# Fitting an antibody to a loop and two helices

This site posed a mixed chemical problem: an N-terminal loop placed greasy phenylalanines beside an aspartate, while neighbouring helices offered hydrophobic patches edged with charges. A binder had to cover the nonpolar surface without stranding the polar groups. The target was an HTH iclR-type domain-containing protein from the TACK group, possibly a single domain of it. All structures and binding effects described here were predicted, and none was measured.

Target: MLIFRFFDMSDEAKIVEILKQNPAGLGTMQIVKLSGLKRAQVSRILEELVSKGVVVKKTKGCRVTYVVKE

Starting antibody Fv: VH: EVQLVQSGGGLVKPGGSLRLSCAASGIHIFLYKMSWVRQAPGKGLEWVSVITSSGSTYYADSVKGRFTISRDNSKNTLYLQMNSLRAEDTAVYYCARDPDPASINIILAYWGQGTLVTVSS VL: DIQMTQSPSSLSASVGDRVTITCRASQSIGNLLNWYQQKPGKAPKLLIYAASNLQSGVPSRFSGSGSETEFTLTISSLHPDDFATYYCQQLDESARVTFGQGTKVEIK

Backbone model:
């Protein structure tokens, strides 16, 4: 059996990978569903990723989506 | 474009210490696996160490207990602290990035320019 | 520990030749094998990952095949730019990363 210890991936990296696979953008609850992380955790990570310039927050009316900044 | 710019090499006596640096631009290193790979003069490639996105660290047996991989995410810089250096540690040291944080494979897609470390009396 | 045997250790070939380089693992490694090219004085360059996937920007004349214990890198028609040393790299079940000893491809 091949067991590799390098699959150890941060929650921030998980969210970025989800967004990379969805270049049109996703809302917070879509990210919660796809990541399996708790909503509070996803919201905090998204704020961090926006502040670091990794992710861009887009607002149109009431809808908020996130995309990876290239 | 991703760039990995290395520094910190040089000549050191056996038993000495050096710290290698690898400054990244165009990416945020905290999201990826980052590795050190070395190549002794005229020899092949030897993997040295990896740090994962979660901060877990792994080492080749030949350097375990003597070398420490670390990173400073605010400076976007990877480090290799080398202690108790031996003549056989003489090599060009490369930092490298694995672009796939989810993969169990180690895929070294981006490489720094290399830094020579010479351990000699 | 898994031993990697890369063959040949060197070869001479002409522009236009088909070149085949083999790596053999002493135990099954699934498809966890990558191929790199290195020119003198330069850092290695990734060619193939996970046995058969061509890295972005690598010419289509490079291909990889194999699984488990035997893997092949093929250059379908050798170009002047392809004279270099080639390494395979594996990740074994003990999470050890190992490179093959290299294959130097020289101009005939």
């Amino acid at each position: 059996m091949l067991i590799f210890r390098f699959f150890d991936m941060s929650d921030e990296a998980k969210i970025v990978e989800i967004l990379k696979q969805n270049p049109a953008g996703l809302g917070t609850m879509q990210i919660v569903k796809l990541s399996g992380l708790k909503r509070a955790q996803v919201s905090r990570i998204l704020e961090e990723l926006v502040s670091k310039g990794v992710v861009v927050k887009k607002t149109k009316g009431c809808r908020v989506t996130y995309v990876v900044k290239e | 474009e991703v760039q990995l710019v290395q520094s910190g090499g040089g000549l050191v006596k056996p038993g000495g210490s050096l710290r290698l640096s690898c400054a990244a631009s165009g990416i945020h290193i905290f999201l990826y696996k980052m590795s050190w790979v070395r190549q002794a003069p005229g020899k092949g490639l030897e993997w040295v160490s990896v740090i994962t996105s979660s901060g877990s660290t792994y080492y080749a047996d030949s350097v375990k207990g003597r070398f420490t991989i670390s990173r400073d995410n605010s400076k976007n810089t990877l480090y290799l602290q080398m202690n108790s250096l031996r003549a056989e540690d003489t090599a060009v040291y490369y930092c490298a990035r694995d672009p796939d944080p989810a993969s169990i494979n180690i895929i070294l897609a981006y490489w720094g320019q290399g830094t020579l470390v010479t351990v000699s009396s | 520990d898994i031993q990697m045997t890369q063959s040949p250790s060197s070869l001479s070939a002409s522009v236009g030749d088909r070149v085949t380089i083999t790596c053999r693992a002493s135990q099954s490694i699934g498809n966890l094998l990558n191929w790199y090219q290195q020119k003198p004085g330069k850092a290695p360059k990734l060619l193939i990952y996970a046995a058969s996937n061509l890295q972005s920007g690598v010419p289509s004349r490079f291909s990889g095949s194999g699984s488990e214990t035997e893997f092949t890198l093929t250059i379908s028609s050798l170009h002047p730019d392809d004279f270099a040393t080639y390494y395979c790299q594996q990740l074994d079940e003990s999470a050890r990363v190992t490179f093959g000893q290299g294959t130097k491809v020289e101009i005939k």

HC and LC mark heavy- and light-chain residues, numbered sequentially along each chain; residues without a prefix belong to the target. Each mutant was built on, and compared with, the baseline, meaning the best design up to that point.

## The loop and its flanking helices

The first mutant combined HC Ile104Phe + LC Ile29Tyr + LC Glu93Met. HC Ile104 had rested against Phe4 and Phe7, LC Glu93 had grazed the N-terminus, and LC Ile29 had no stable partner. The modelled interface was essentially unchanged, so the baseline stayed. HC Phe104 kept only Phe4, while LC Met93 met Ile3 and LC Tyr29 brushed it. New packing around Phe7 may have been offset by a lost hydrogen bond to Asp8.

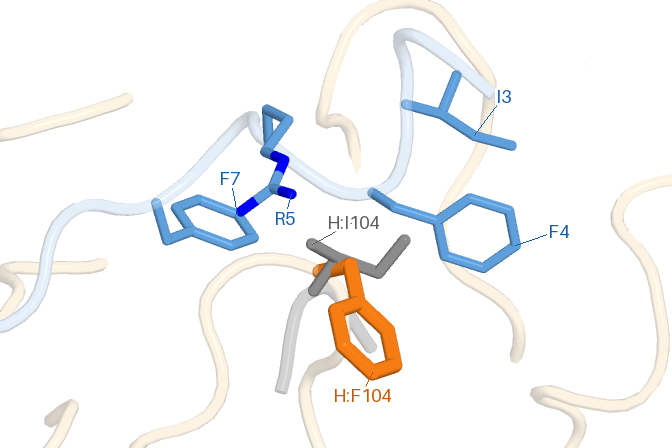
HC Ile104Phe is shown near Phe4 and Phe7, with the old side chain gray, the new one orange and target residues blue. Only one of the repeated predictions is pictured each time, with dashes for its possible hydrogen bonds; the text follows the consensus of the predictions, so the two can differ.

In HC Ser54Ala + HC Pro101Val, the serine had hydrogen-bonded to Asp8, and the proline had covered Met9, Ala13 and Glu17. The modelled interface improved, and both substitutions were carried forward. HC Ala54 lay against Asp8 and Met9, HC Val101 retained Met9 and Glu17, and several HC side chains gathered around Phe7. Better nonpolar packing probably outweighed the lost bond, though neither substitution could be credited alone.

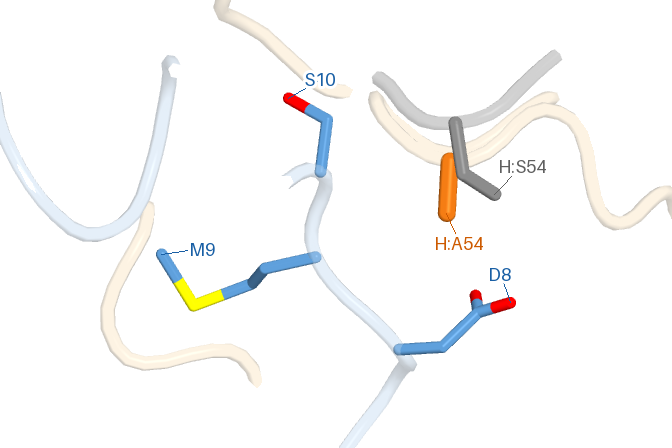
HC Ser54Ala is shown beside Asp8, Met9 and Ser10.

Next came HC Ser103Asp + HC Ile104Leu + LC Leu91Ile. HC Ser103 had shared a backbone hydrogen bond with Phe7, HC Ile104 had touched Arg5 and Phe6, and LC Leu91 had touched Phe7. Together they made the modelled interface deteriorate. Both aliphatic replacements kept their partners, but HC Asp103 lost the bond and only skimmed the phenylalanines. A carboxylate plausibly suited these aromatic surroundings poorly.

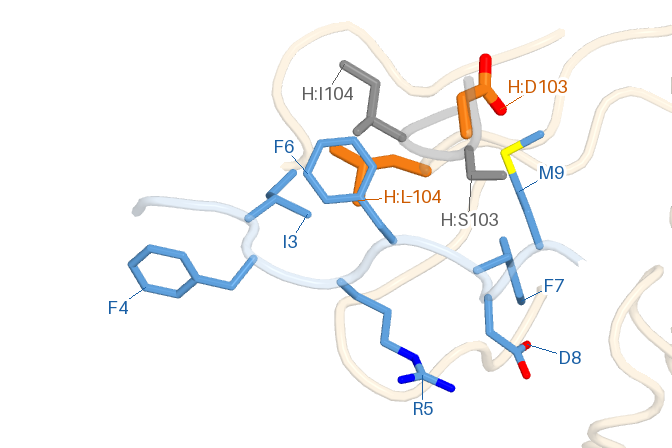
HC Ile104Leu and HC Ser103Asp are shown along the loop from Ile3 to Met9.

HC Ser53Asp + HC Val101Ala replaced a serine bonded to the Ser10 backbone and a valine lying on Met9 and Glu17. The modelled interface deteriorated sharply, and the antibody could no longer be placed reliably. Charge near Asp8, reduced nonpolar cover, or both might have been responsible.

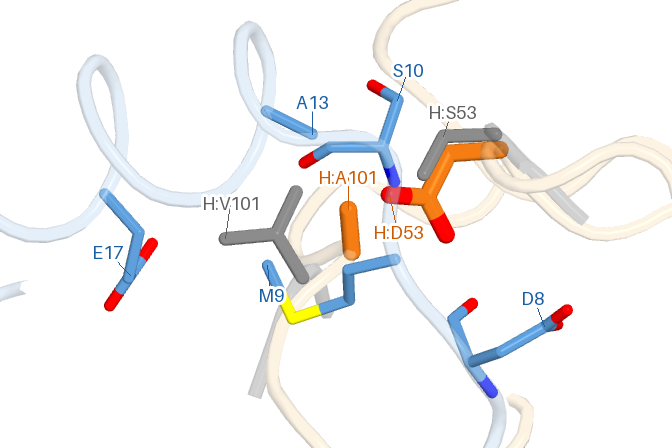
HC Ser53Asp and HC Val101Ala are overlaid on the baseline pose near Ser10, Met9 and Glu17.

## The helical face and its edge

HC Leu31Met + LC Ala95Leu altered the leucine spanning Glu12, Ala13, Val16 and Val54, along with an alanine touching Phe7. The modelled interface deteriorated. HC Met31 lost Glu12, LC Leu95 stayed on Phe7, and the antibody shifted position. Either new shape may have disturbed a close fit.

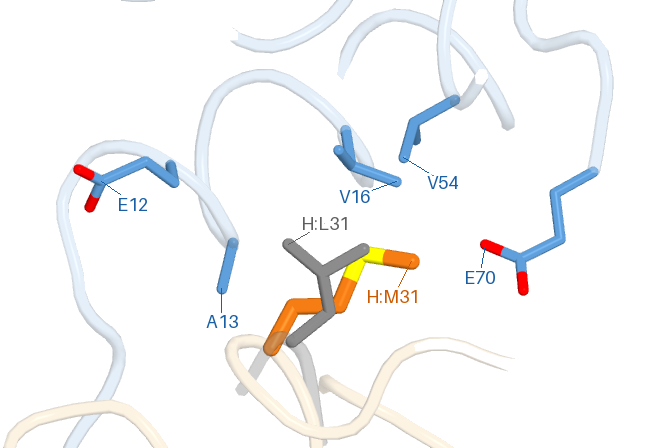
HC Leu31Met is shown among Glu12, Ala13, Val16 and Val54.

HC His28Trp changed a single residue, which had hydrogen-bonded to the Lys52 backbone and leaned on Val54. The modelled interface improved, and this mutant became the baseline. Tryptophan preserved the bond and packed against Lys52 in place of Val54. Its broad ring likely covered the lysine's hydrocarbon stem while still supplying an NH donor.

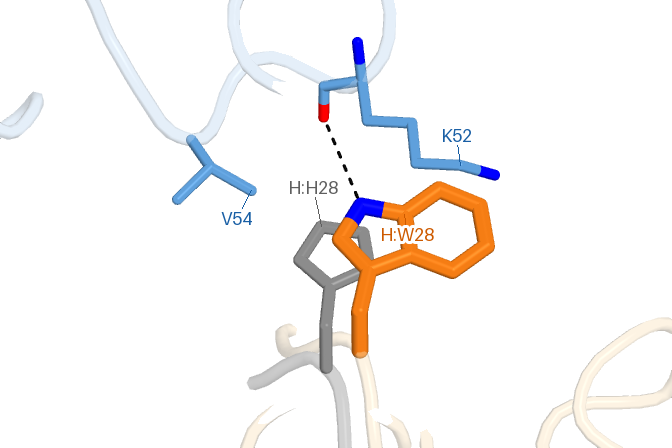
HC His28Trp is shown beside Lys52 and Val54.

Two reversions were then joined to a new substitution in HC Trp28His + HC Ala54Ser + LC Asp92Ser. The old residues had contacted, respectively, Lys52, the Asp8–Met9 pair and, faintly, Phe6. Here the modelled interface deteriorated. HC His28 still bonded to Lys52, and LC Ser92 remained marginal. HC Ser54 regained its bond to Asp8 but left Met9, while HC Thr52 lost its own Asp8 bond. The smaller ring probably contributed, given the preceding result.

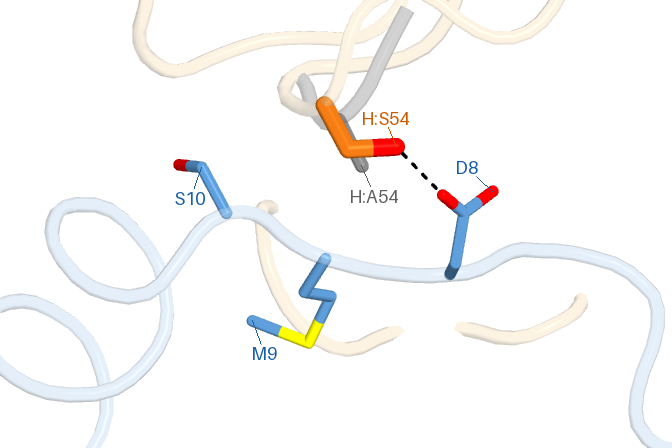
HC Ala54Ser is shown next to Asp8, Met9 and Ser10.

## Around Phe7 and Asp8

HC Thr52Ser + HC Ala102Ser + HC Ser103His followed. The threonine had touched Phe7 and bonded to Asp8, the alanine had no lasting contact, and the serine had held Phe7 through packing and a backbone bond. With these substitutions the modelled interface improved, and all three were kept. HC Ser52 bonded to both the side chain and backbone of Asp8. HC Ser102 met Glu17 and bonded through its backbone to Arg5, while HC His103 gave up the Phe7 bond but covered Phe7 and Met9. HC Ser53 also gained a bond to the Ser10 side chain. This richer polar network offered a likely, shared explanation.

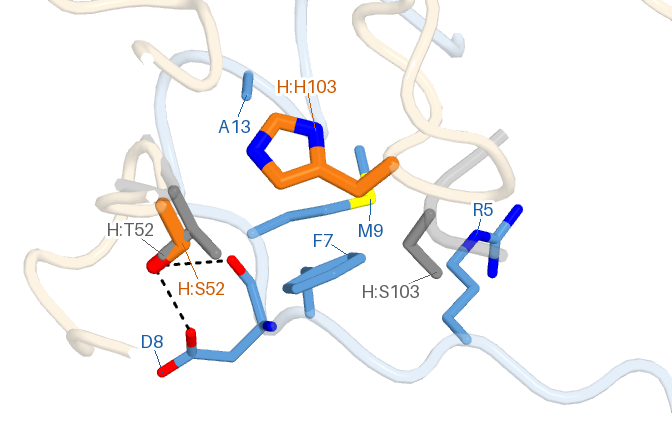
HC Ser103His and HC Thr52Ser are shown around Phe7, Asp8 and Met9.

Before HC Tyr58Leu + HC Ile104Leu + LC Ser94Phe, those positions had touched Phe7, Arg5 and, lightly, Phe6. The modelled interface deteriorated. HC Leu58 reached both phenylalanines, but HC Leu104 nearly let go of Arg5, and LC Phe94 found no stable partner. Hydrogen bonds to Ser10 and Arg5 also vanished, suggesting that the loop sat less snugly.

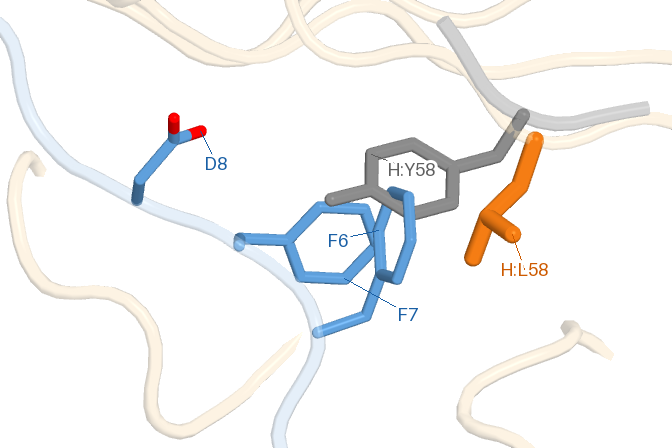
HC Tyr58Leu is shown beside Phe6, Phe7 and Asp8.

HC Ile106Val shortened a side chain resting on Phe7. The modelled interface held about level, and the baseline was retained. Valine still reached the ring, so the extra carbon appeared dispensable.

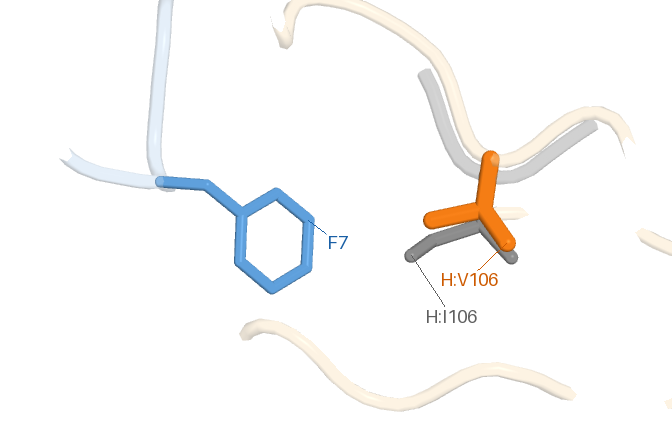
HC Ile106Val is shown against Phe7.

HC Ser52Phe exchanged the residue bonded to Asp8's side chain and backbone for an aromatic one. On this change alone, the modelled interface deteriorated. Phenylalanine merely packed against Asp8. Neighbours formed replacement bonds, but HC Lys33 and HC Val50 lost Phe7, and HC Leu31 lost Ala13. The ring probably displaced the loop, besides lacking a hydroxyl.

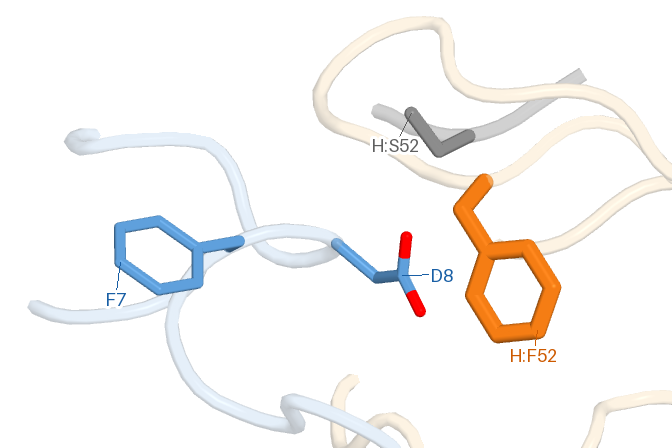
HC Ser52Phe is shown near Phe7 and Asp8.

## Ser10, the helices and the interface rim

HC Leu31Phe + HC Ser53Thr enlarged the leucine on the helical patch and the serine bonded to Ser10's backbone and side chain. A large deterioration of the modelled interface followed. HC Phe31 traded Ala13 for Leu49, which HC Phe30 lost. HC Thr53 touched Ala13 and kept only the backbone bond. Crowding at either position seemed plausible.

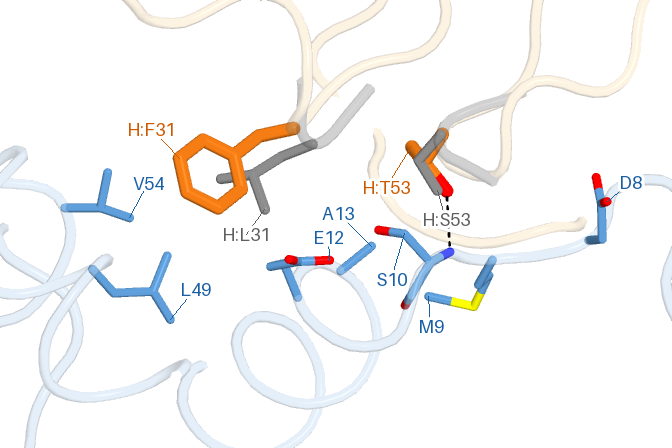
HC Leu31Phe and HC Ser53Thr are shown near Ser10, Ala13 and Leu49.

HC Ser53Leu + LC Ala95Trp replaced the same Ser10 partner and an alanine now against Phe6. The modelled interface deteriorated severely, leaving no trustworthy arrangement of the complex. Leucine could not supply the serine's hydroxyl, and tryptophan may have been too bulky. Every mutant that changed HC Ser53 had fared much worse, although each carried a second substitution.

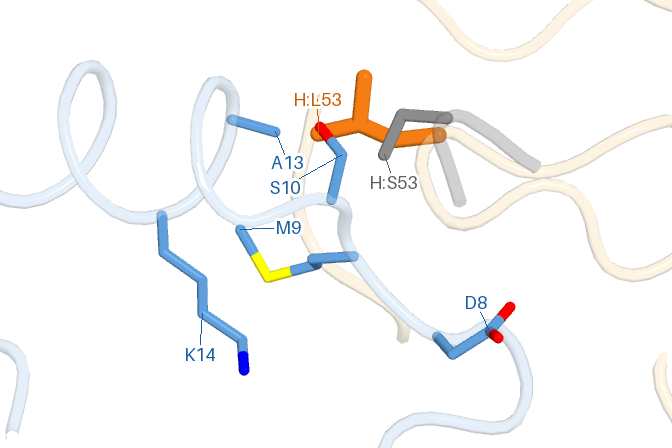
HC Ser53Leu is overlaid on the baseline pose near Asp8, Ser10 and Ala13.

HC Trp28Ile altered the residue that covered Lys52 and bonded to its backbone. The modelled interface deteriorated greatly. Isoleucine touched only Val54, and contacts with Leu49, Val16 and Ser10 weakened elsewhere. Hydrophobicity alone thus seemed insufficient: histidine and tryptophan both offered a ring and a donor, whereas isoleucine offered neither.

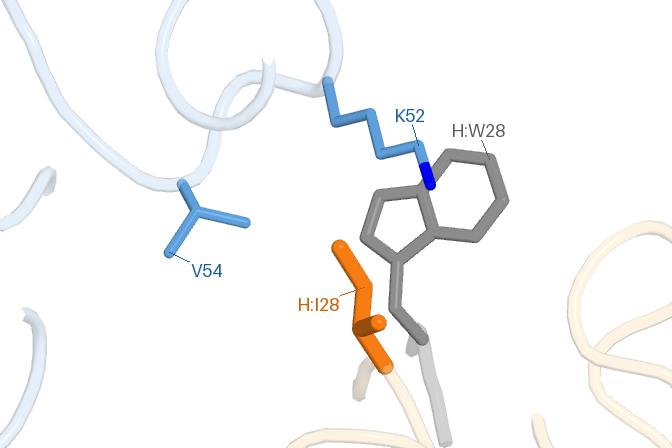
HC Trp28Ile is shown beside Lys52 and Val54.

In HC Pro99Lys + HC Ile106Val + LC Glu93Arg, the proline had no persistent target contact, the isoleucine lay on Phe7, and the glutamate grazed Phe6. The modelled interface improved, and all three substitutions were adopted. Contacts at these positions were unchanged and did not explain the gain. Because valine alone had been neutral, the other two were likelier contributors, perhaps through attraction to the site's acidic residues or altered loop flexibility.

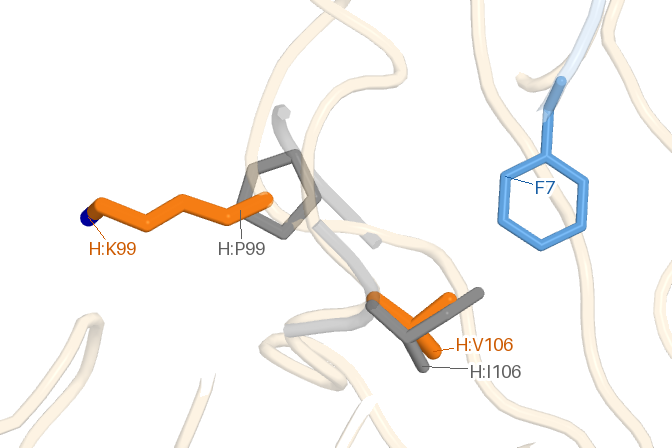
HC Ile106Val and HC Pro99Lys are shown with Phe7.

## The assembled interface

That mutant was the best overall, with a confidently modelled interface and predicted binding far better than at the start.

Final design: VH: EVQLVQSGGGLVKPGGSLRLSCAASGIWIFLYKMSWVRQAPGKGLEWVSVISSAGSTYYADSVKGRFTISRDNSKNTLYLQMNSLRAEDTAVYYCARDKDVSHINVILAYWGQGTLVTVSS VL: DIQMTQSPSSLSASVGDRVTITCRASQSIGNLLNWYQQKPGKAPKLLIYAASNLQSGVPSRFSGSGSETEFTLTISSLHPDDFATYYCQQLDRSARVTFGQGTKVEIK

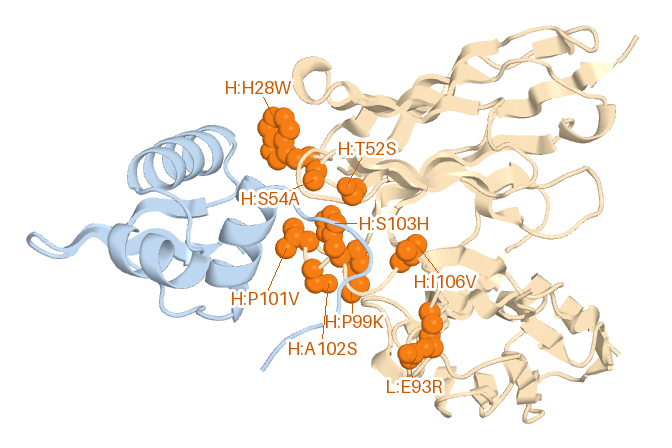
The whole complex is shown with the target pale blue, the binder pale orange and side chains differing from the start as orange spheres.

On the helical side, the predictions favored a broad aromatic donor, HC Trp28, against Lys52, with HC Phe30 and HC Leu31 covering the patch around Ala13, Val16, Leu49 and Val54. Along Asp8–Ser10, they favored small hydroxyl side chains at HC 52, 53 and 56, beside a compact HC Ala54.

Phe7 was best served by an enclosure of HC Lys33, Val50, Tyr58, His103 and Val106 with LC Leu91, while HC Val101 met the helix and HC Ile104 met Arg5. Positive charge at HC 99 and LC 93 was a tentative preference.

The clearest things to avoid were isoleucine at HC 28 and a bulky ring at HC 52. Evidence from combined substitutions also argued against replacing HC Ser53 or HC Leu31, enlarging LC Ala95, or placing an acid at HC 103.